This site on peptide deformylase from Candidatus Shapirobacteria poses a mixed chemical problem: a binder must meet nonpolar side chains, exposed backbone and a lysine-rich edge all at once. The binder here is a nanobody, numbered sequentially rather than by an antibody scheme.

Target sequence: MFFSKMIKLAMRSEIVMFPNKILRAKTKRIERVDEKLLEEIRKLKKILEESENGAGLAATQIGISKSFLGIKDKGEVKILINPIMEASFGEKVYPKIISEGGGESDFLEGCLSFPDLYGTVKRFLKIKVSWEEVKNKKLETRHETLEGFEAIVWQHEEDHLRGVLFVDHIKEEGGKFYYWKDKEKIKVDVNEILVKEK

Starting nanobody: QVQLVESGGGLVQAGGSLRLSCAASGSSFSVYLMGWYRQAPGKQREVVATSSSGGPPDYADSVKGRFTISRDNDKNTVDLQMNNLKPEDTADYYCRAVFKYHDFGMVEYWGQGTQVTVSS

Predicted complex (target, then binder):
């Protein structure tokens, strides 16, 4: 509890919170690897590694207007430069958690830049993506097909690089939106949050 | 995935006791926020008791001192011991499990419920 709480407090001081304008930045492709980019990548990687339950983090969430993000993949942080969705499969759906007892429950998406806020967002559950990695100070392209939770995380983080926030989807789609307080979720109108943006 | 199955409900006289049990299947039970909720006919579902993975249990004011929630991470169960039952405790009782991905999301599971009837 104590050390975990201290780490979370330090991580929050480095994370950009809504309605900071940098969260609306539209990043441009990274065309070359320089020492500043390498330092920025190390910063993002460290912040995400130190998150106890973090799934991903975009560069704009740490104040960097460049096209890269980090995702935890099989216990390791992977840095994706210039990520691109090459293909999507099926329709966007609200992801569901299915109990063996026959019930369904919503997956409630959240974001480090919106503490204690969660909601339902339509996502593709299977996508084909590409990105670039730094190898010998150059960018090399990689491809992967992502499914389920990994696909959801990728889409959430890539949205950040285009200035798109999960609350935008909730407003557009009429999704459910909640504030977590005292071990309960409380319904919130997403427009109450969006009005804070000037 | 997690499945929750409640048991132990039934008919009991006022002043009596019942013990409800919620069996959870799946991994990582110990990290879940567990809770018991109830819904009386014509009313909204309300919290009865919660058991977090790292803190003291919490109780609704109406049951404090009469009900005790307990967790057994070896059996993957969360129980609700209900003493000094009153007719107003009559409801369907539901088990709830919540896991928060602190940085990304939340997952919530509900059981199918078990009926408690307290006769006067």
């Amino acid at each position: 509890m104590f050390f975990s709480k201290m780490i979370k407090l330090a991580m929050r001081s480095e994370i950009v919170m809504f309605p900071n304008k940098i969260l609306r930045a539209k990043t441009k492709r990274i065309e070359r690897v320089d020492e500043k980019l390498l330092e920025e990548i190390r910063k993002l990687k460290k912040i995400l590694e130190e998150s106890e339950n973090g799934a991903g983090l975009a560069a704009t969430q740490i104040g960097i207007s460049k096209s890269f993000l980090g995702i935890k993949d099989k216990g390791e942080v992977k840095i994706l430069i210039n990520p691109i969705m090459e293909a999507s499969f099926g329709e966007k759906v609200y992801p569901k958690i299915i109990s063996e007892g026959g019930g369904e429950s919503d997956f409630l998406e959240g974001c480090l830049s919106f503490p204690d806020l969660y909601g339902t967002v339509k996502r593709f559950l299977k996508i084909k993506v590409s990105w670039e990695e730094v190898k010998n100070k150059k960018l090399e392209t990689r491809h992967e097909t992502l499914e389920g939770f990994e696909a959801i995380v990728w889409q959430h983080e890539e949205d950040h690089l285009r200035g798109v926030l999960f609350v935008d989807h909730i407003k557009e789609e009429g999704g459910k939106f909640y504030y977590w307080k005292d071990k309960e979720k409380i319904k919130v109108d997403v427009n109450e949050i969006l009005v804070k943006e000037k | 995935q997690v499945q929750l199955v409640e048991s132990g409900g039934g008919l009991v006289q006022a002043g009596g006791s019942l013990r409800l049990s919620c069996a959870a299947s799946g991994s990582s039970f110990s990290v879940y926020l567990m809770g018991w909720y109830r819904q009386a006919p014509g009313k909204q579902r309300e919290v009865v008791a919660t058991s977090s993975s790292g803190g003291p249990p919490d109780y609704a004011d109406s049951v404090k001192g009469r009900f005790t929630i307990s967790r057994d991470n070896d059996k993957n169960t969360v129980d609700l011991q209900m003493n000094n039952l009153k007719p107003e405790d009559t409801a369907d009782y539901y088990c709830r499990a919540v896991f928060k991905y602190h940085d990304f999301g939340m997952v919530e599971y509900w059981g199918q419920g078990t009926q408690v009837t307290v006769s006067s």

All structures and effects on binding are computed estimates, plausible but unmeasured. Each mutant is compared with the template, the best design so far, and mutations are always in the binder.

## Mutant 1

Asp103 hydrogen-bonds to the backbone of target Gly54, Gly105 grazes target residues 107 to 110, and Val107 rests on target Ile97 and Phe107. Do Asp103 to Met, Gly105 to Tyr and Val107 to Tyr help or hurt?

Prediction: They hurt badly, leaving no reliable binding mode. Two added rings may crowd this loop, CDR3.

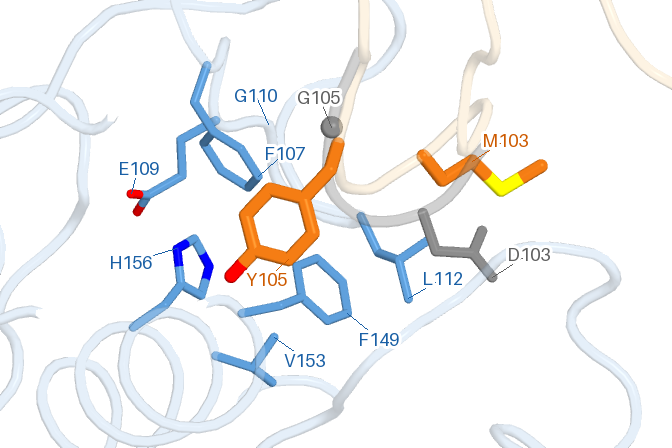
Asp103 to Met and Gly105 to Tyr near target Phe107 and Leu112, with old side chains gray, new ones orange and target residues blue. In every panel, a dashed line is a polar contact in that particular model; the text goes by what most predictions agree on, which may be fewer bonds.

## Mutant 2

Ser52 brushes target Lys183, Asp58 forms a salt bridge with it, and Val98 touches target Trp180. How would you characterise binding after Ser52 to Asn, Asp58 to Val and Val98 to Phe?

Prediction: Severely impaired, with no convincing complex. The lost charge pair or the added bulk could be responsible.

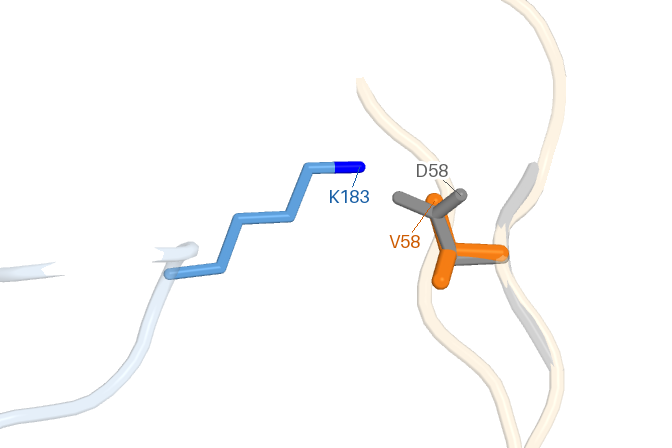
Asp58 to Val, laid onto the template's pose beside target Lys183.

## Mutant 3

Thr50 hydrogen-bonds to target Lys183. Which way does Thr50 to Ser shift affinity?

Prediction: Neither way appreciably, so Thr50 stays. Serine keeps the bond, suggesting that threonine's methyl group adds little.

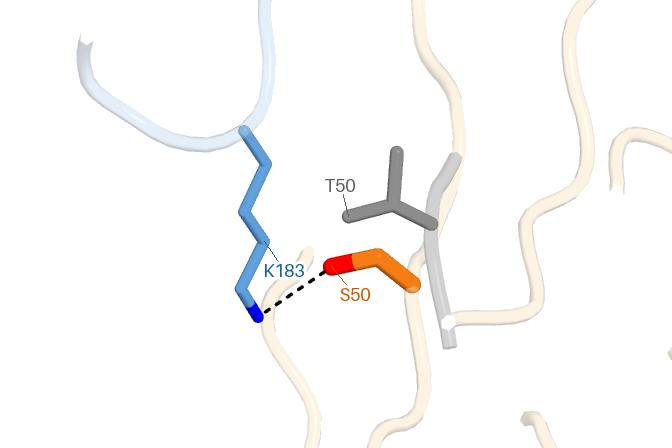
Thr50 to Ser beside target Lys183.

## Mutant 4

Tyr101 leans on target Phe107. Met106 pairs backbones with target Leu108 and lies against target Tyr118 and Trp180. Does binding go down after Tyr101 to Phe and Met106 to Tyr?

Prediction: Yes, steeply, and the nanobody's placement becomes uncertain. A rigid ring may not fit where methionine bends, though the lost hydroxyl at 101 could also matter.

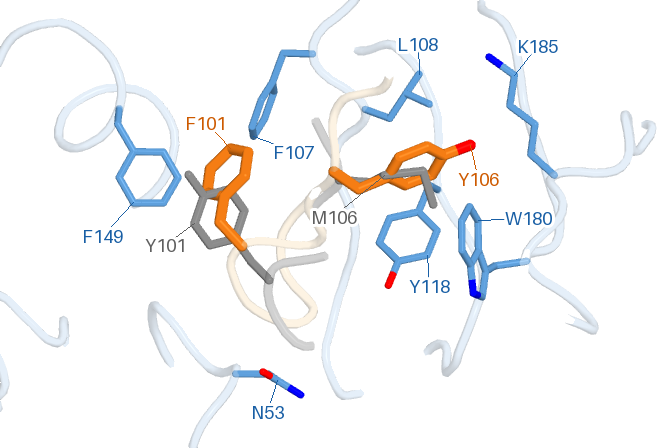
Met106 to Tyr and Tyr101 to Phe among target Phe107, Tyr118 and Trp180.

## Mutant 5

Gly55 has no lasting contact, Lys100 lies on target Tyr118 and Trp180, and His102 meets target Asn53. Are Gly55 to Glu, Lys100 to Leu and His102 to Lys likely to strengthen binding?

Prediction: Yes, and this becomes the template. Glu55 forms a salt bridge with target Lys183, Leu100 keeps both aromatic partners, and Lys102 only skims the target. The new charge pair and an uncharged chain against the rings may both contribute.

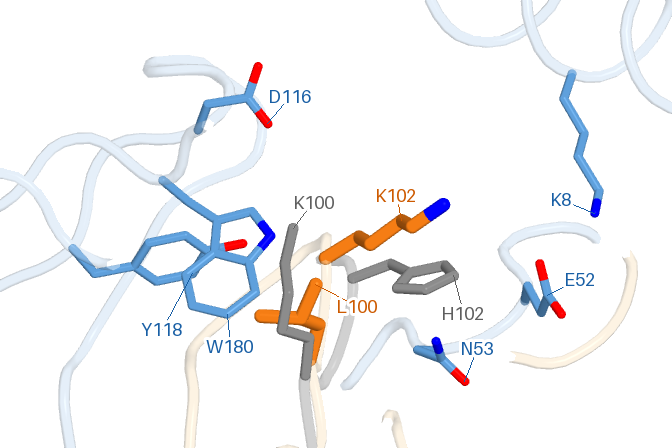
His102 to Lys and Lys100 to Leu near target Asn53, Tyr118 and Trp180.

## Mutant 6

Ser28, in CDR1, has no regular target partner. Does Ser28 to Glu help or hurt?

Prediction: Neither, and the template stands. Glutamate finds no partner either, and presumably faces solvent.

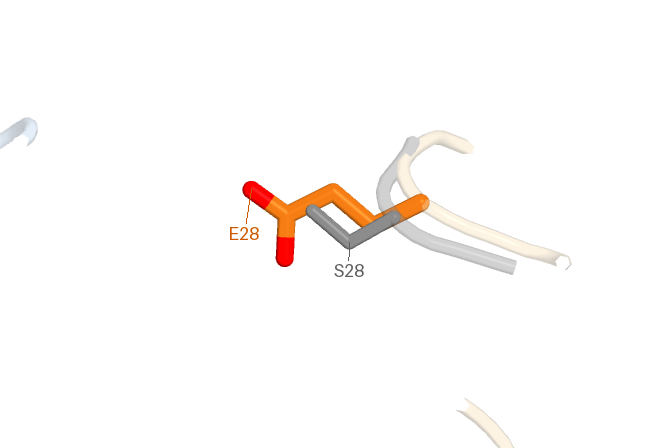
Ser28 to Glu, with no target residue close enough to draw.

## Mutant 7

Asp103 hydrogen-bonds to target Ser51, Gly54 and Leu112. Phe104 fills a pocket lined by target Ala55, Phe107, Ile152, Val153 and His156, and pairs backbones with target Gly110. What is the outcome of Asp103 to Met and Phe104 to Leu?

Prediction: Impaired binding. Met103 touches target Ala55 without aspartate's hydrogen bonds, while Leu104 sits loosely and loses the backbone bond. Either loss could explain the decline.

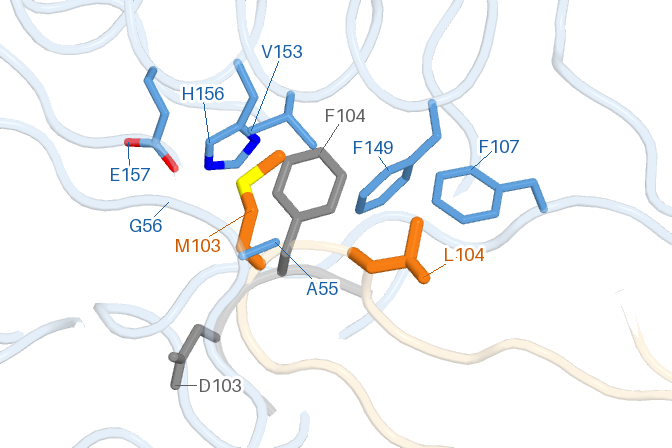
Phe104 to Leu and Asp103 to Met near target Ala55, Phe107 and His156.

## Mutant 8

Leu33 and Val98 both rest on target Trp180, and Leu33 also meets target Lys183. In which direction do Leu33 to Val and Val98 to His move affinity?

Prediction: Sharply downward, with no dependable pose. Shortening one side chain and making the other polar may spoil the cover over the tryptophan.

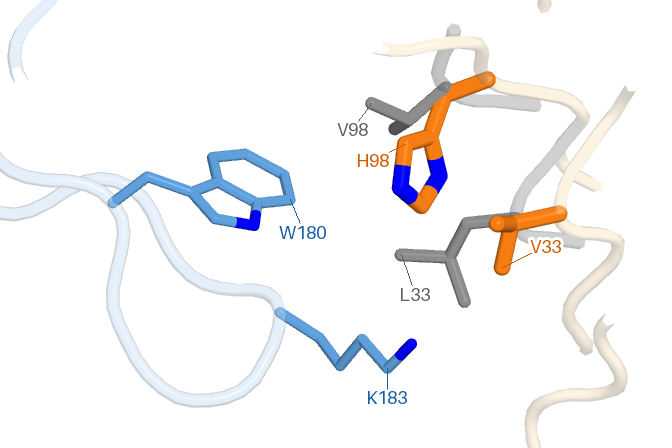
Leu33 to Val and Val98 to His beside target Trp180 and Lys183.

## Mutant 9

Val98 contacts target Trp180, Asp103 bonds to target Ser51 and Gly54, and Gly105 skims target Leu108. Does binding fall after Val98 to Ile, Asp103 to Gln and Gly105 to Arg?

Prediction: Yes, drastically, and no credible complex forms. All three residues grow, so crowding is plausible.

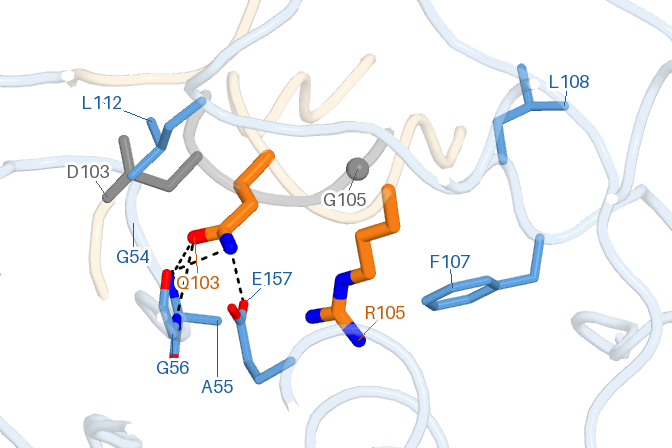
Asp103 to Gln and Gly105 to Arg near target Gly54, Phe107 and Leu108.

## Mutant 10

Arg96 bonds to target Glu184 and the Lys183 backbone, Val98 meets target Trp180, and Tyr101 lies on target Phe107 and Phe149. Are Arg96 to Leu, Val98 to Tyr and Tyr101 to Gln likely to strengthen binding?

Prediction: No, they probably weaken it greatly. The pose is unresolved, perhaps because a salt bridge and aromatic packing are removed together.

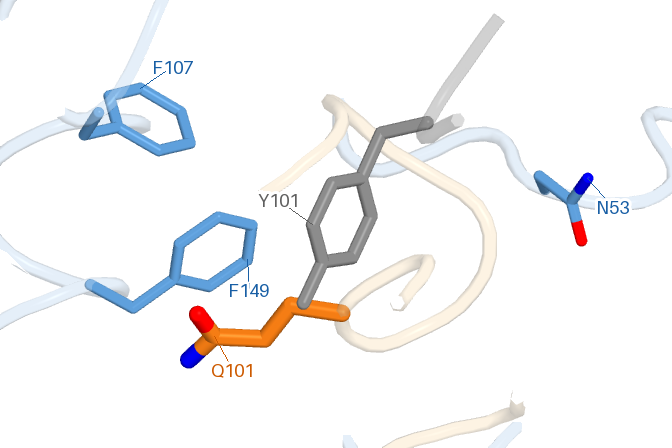
Tyr101 to Gln, laid onto the template's pose near target Phe107 and Phe149.

## Mutant 11

Neither Met34 in CDR1 nor Ser53 in CDR2 touches the target consistently. Do Met34 to Leu and Ser53 to Leu help or hurt?

Prediction: They help greatly, and both enter the template. Neither leucine makes a lasting contact, but the nanobody shifts. Its Val2 now meets target Ile97 and Ser99 and pairs backbones with target Glu100, while its Leu100 leaves target Tyr118. Direct contacts do not explain the gain, which may come from altered loop shape.

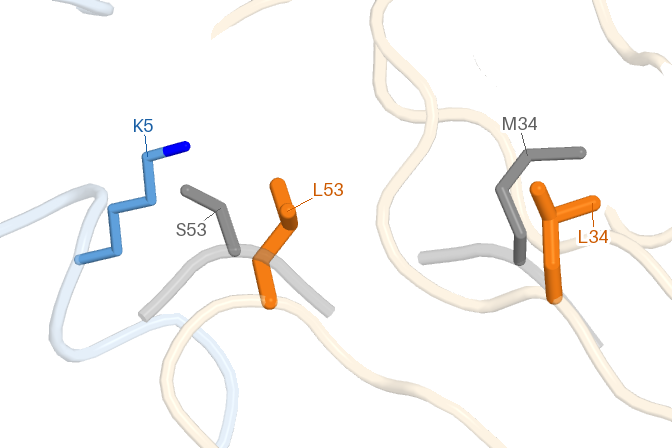
Ser53 to Leu and Met34 to Leu, with target Lys5.

## Mutant 12

Gly105 grazes target residues 107 to 110, and Glu108 forms a salt bridge with target Lys185. How does binding fare after Gly105 to Ser and Glu108 to Gly?

Prediction: It is severely impaired, with no trustworthy pose. Crowding at 105, the lost charge or a floppier loop could each contribute.

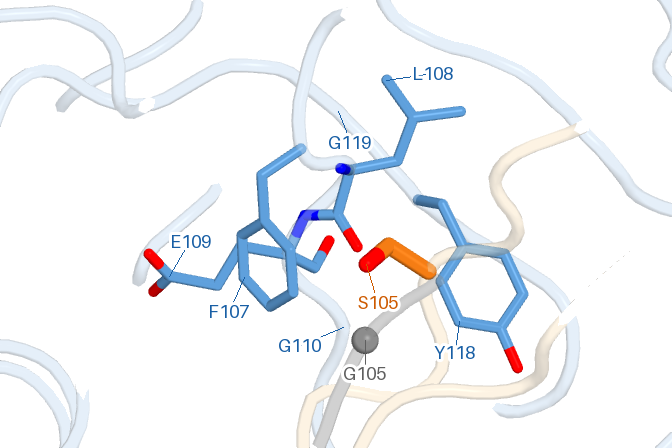
Gly105 to Ser, laid onto the template's pose near target Leu108, Glu109 and Gly110.

## Mutant 13

Leu100 now touches target Phe3 and Met6, Met106 lies on target Tyr118 and Trp180, and Tyr109 hydrogen-bonds to target Ser99. Which way do Leu100 to Gly, Met106 to Tyr and Tyr109 to Thr shift affinity?

Prediction: Far downward, without a clear binding mode. Two contacting side chains shrink, and tyrosine at 106 is again suspect, though never tested alone.

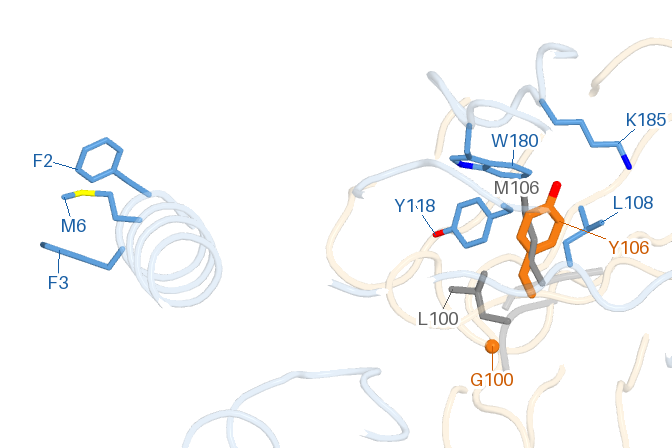
Met106 to Tyr and Leu100 to Gly near target Phe3, Met6 and Trp180.

## Mutant 14

Gly105 makes only glancing contact with target residues 107 to 110. Does binding go down after Gly105 to Glu?

Prediction: Yes, steeply, and the nanobody cannot be placed reliably. This single mutation isolates the position. Since mutants carrying Tyr, Arg or Ser here also fare badly, the likely need is glycine's small size or backbone freedom.

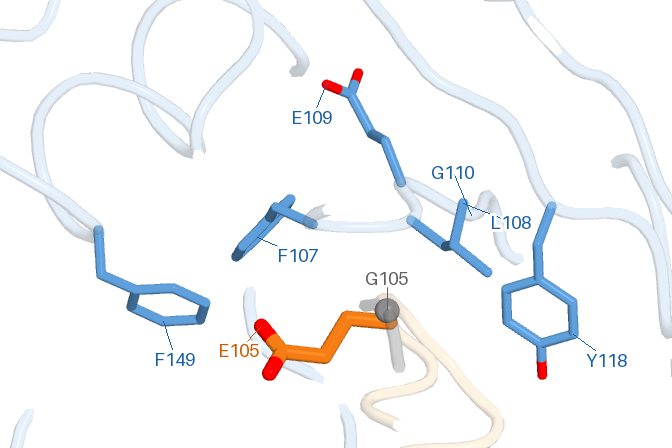
Gly105 to Glu near target Phe107, Glu109 and Tyr118.

## Mutant 15

Leu100 rests on target Phe3 and Met6. Lys102 touches target Gly54 and Ala55 and bonds to the backbone of target Lys72. Are Leu100 to Phe and Lys102 to Val likely to strengthen binding?

Prediction: No, it probably weakens greatly. Phe100 moves to target Tyr118 and Trp180, and Val102 pairs backbones with target Asn53 and Ala55. These gains apparently cannot offset losing the old contacts, along with those of binder Val2.

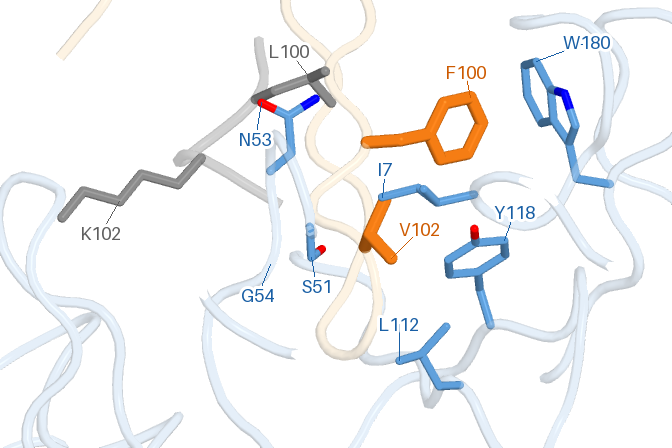
Lys102 to Val and Leu100 to Phe near target Asn53, Tyr118 and Trp180, with the template laid onto the new pose.

## Mutant 16

Glu108 pairs with target Lys185, and its backbone bonds to target Ser105. Does Glu108 to Asp help or hurt?

Prediction: It helps, and joins the template. Asp108 keeps the salt bridge and also nestles against the lysine, while binder Val107 gains contact with target Phe107. The shorter acid may seat the loop more snugly, although the Ser105 bond and binder Arg96's salt bridge are lost.

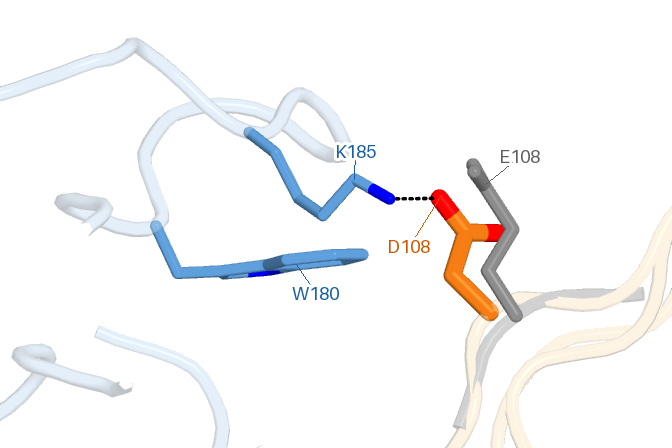
Glu108 to Asp beside target Trp180 and Lys185.

## Mutant 17

Phe29 lies on target Phe107 and Phe149, and Phe104 occupies the pocket beside target Val153 and His156. How would you characterise binding after Phe29 to Tyr and Phe104 to Gly?

Prediction: Severely impaired. The pose shifts, Tyr29 retains only target Phe149, and Gly104 keeps just the backbone bond to target Gly110. The emptied pocket is a plausible cause, but neither mutation is isolated.

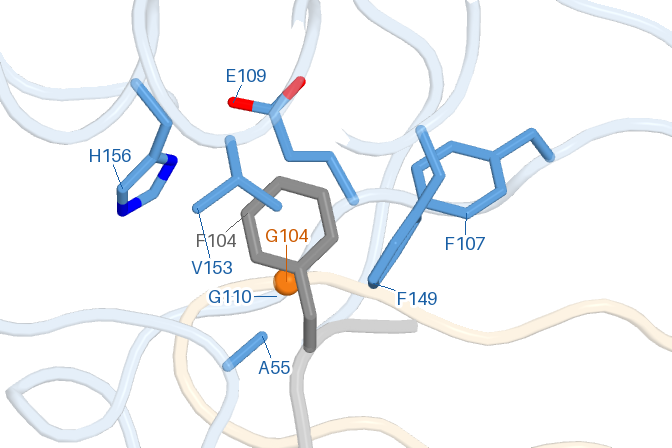
Phe104 to Gly among target Phe107, Val153 and His156.

## What the target wants

The best design combines Met34 to Leu, Ser53 to Leu, Gly55 to Glu, Lys100 to Leu, His102 to Lys and Glu108 to Asp. It has a confidently modelled interface and is predicted to bind far better than the start.

Final nanobody: QVQLVESGGGLVQAGGSLRLSCAASGSSFSVYLLGWYRQAPGKQREVVATSSLGEPPDYADSVKGRFTISRDNDKNTVDLQMNNLKPEDTADYYCRAVFLYKDFGMVDYWGQGTQVTVSS

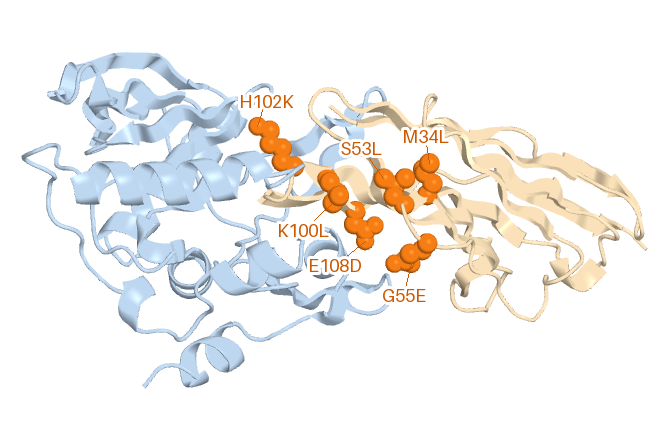
The final complex, with the target pale blue, the binder pale orange and mutated side chains as orange spheres.

The predictions favor an interface carried by CDR3: an aromatic ring at 104 in the pocket, glycine at 105 and flexible methionine at 106, with backbone bonds to target Gly110 and Leu108. Beside them, Asp103 supplies hydrogen bonds, Tyr101 and CDR1's Phe29 cover target Phe107 and Phe149, compact Val98 meets target Trp180, and Leu100 reaches target Phe2 and Phe3.

At the edge, they favor acids, with Glu55, Asp58 and Asp108 finally paired to target Lys5, Lys183 and Lys185 respectively. Leucines at 34 and 53, tested only together, appear to help indirectly. The clearest thing to avoid is a side chain at 105. On the weaker evidence of combined mutations, the predictions also disfavor shrinking 104, enlarging 98, placing tyrosine at 106 and removing the interface acids.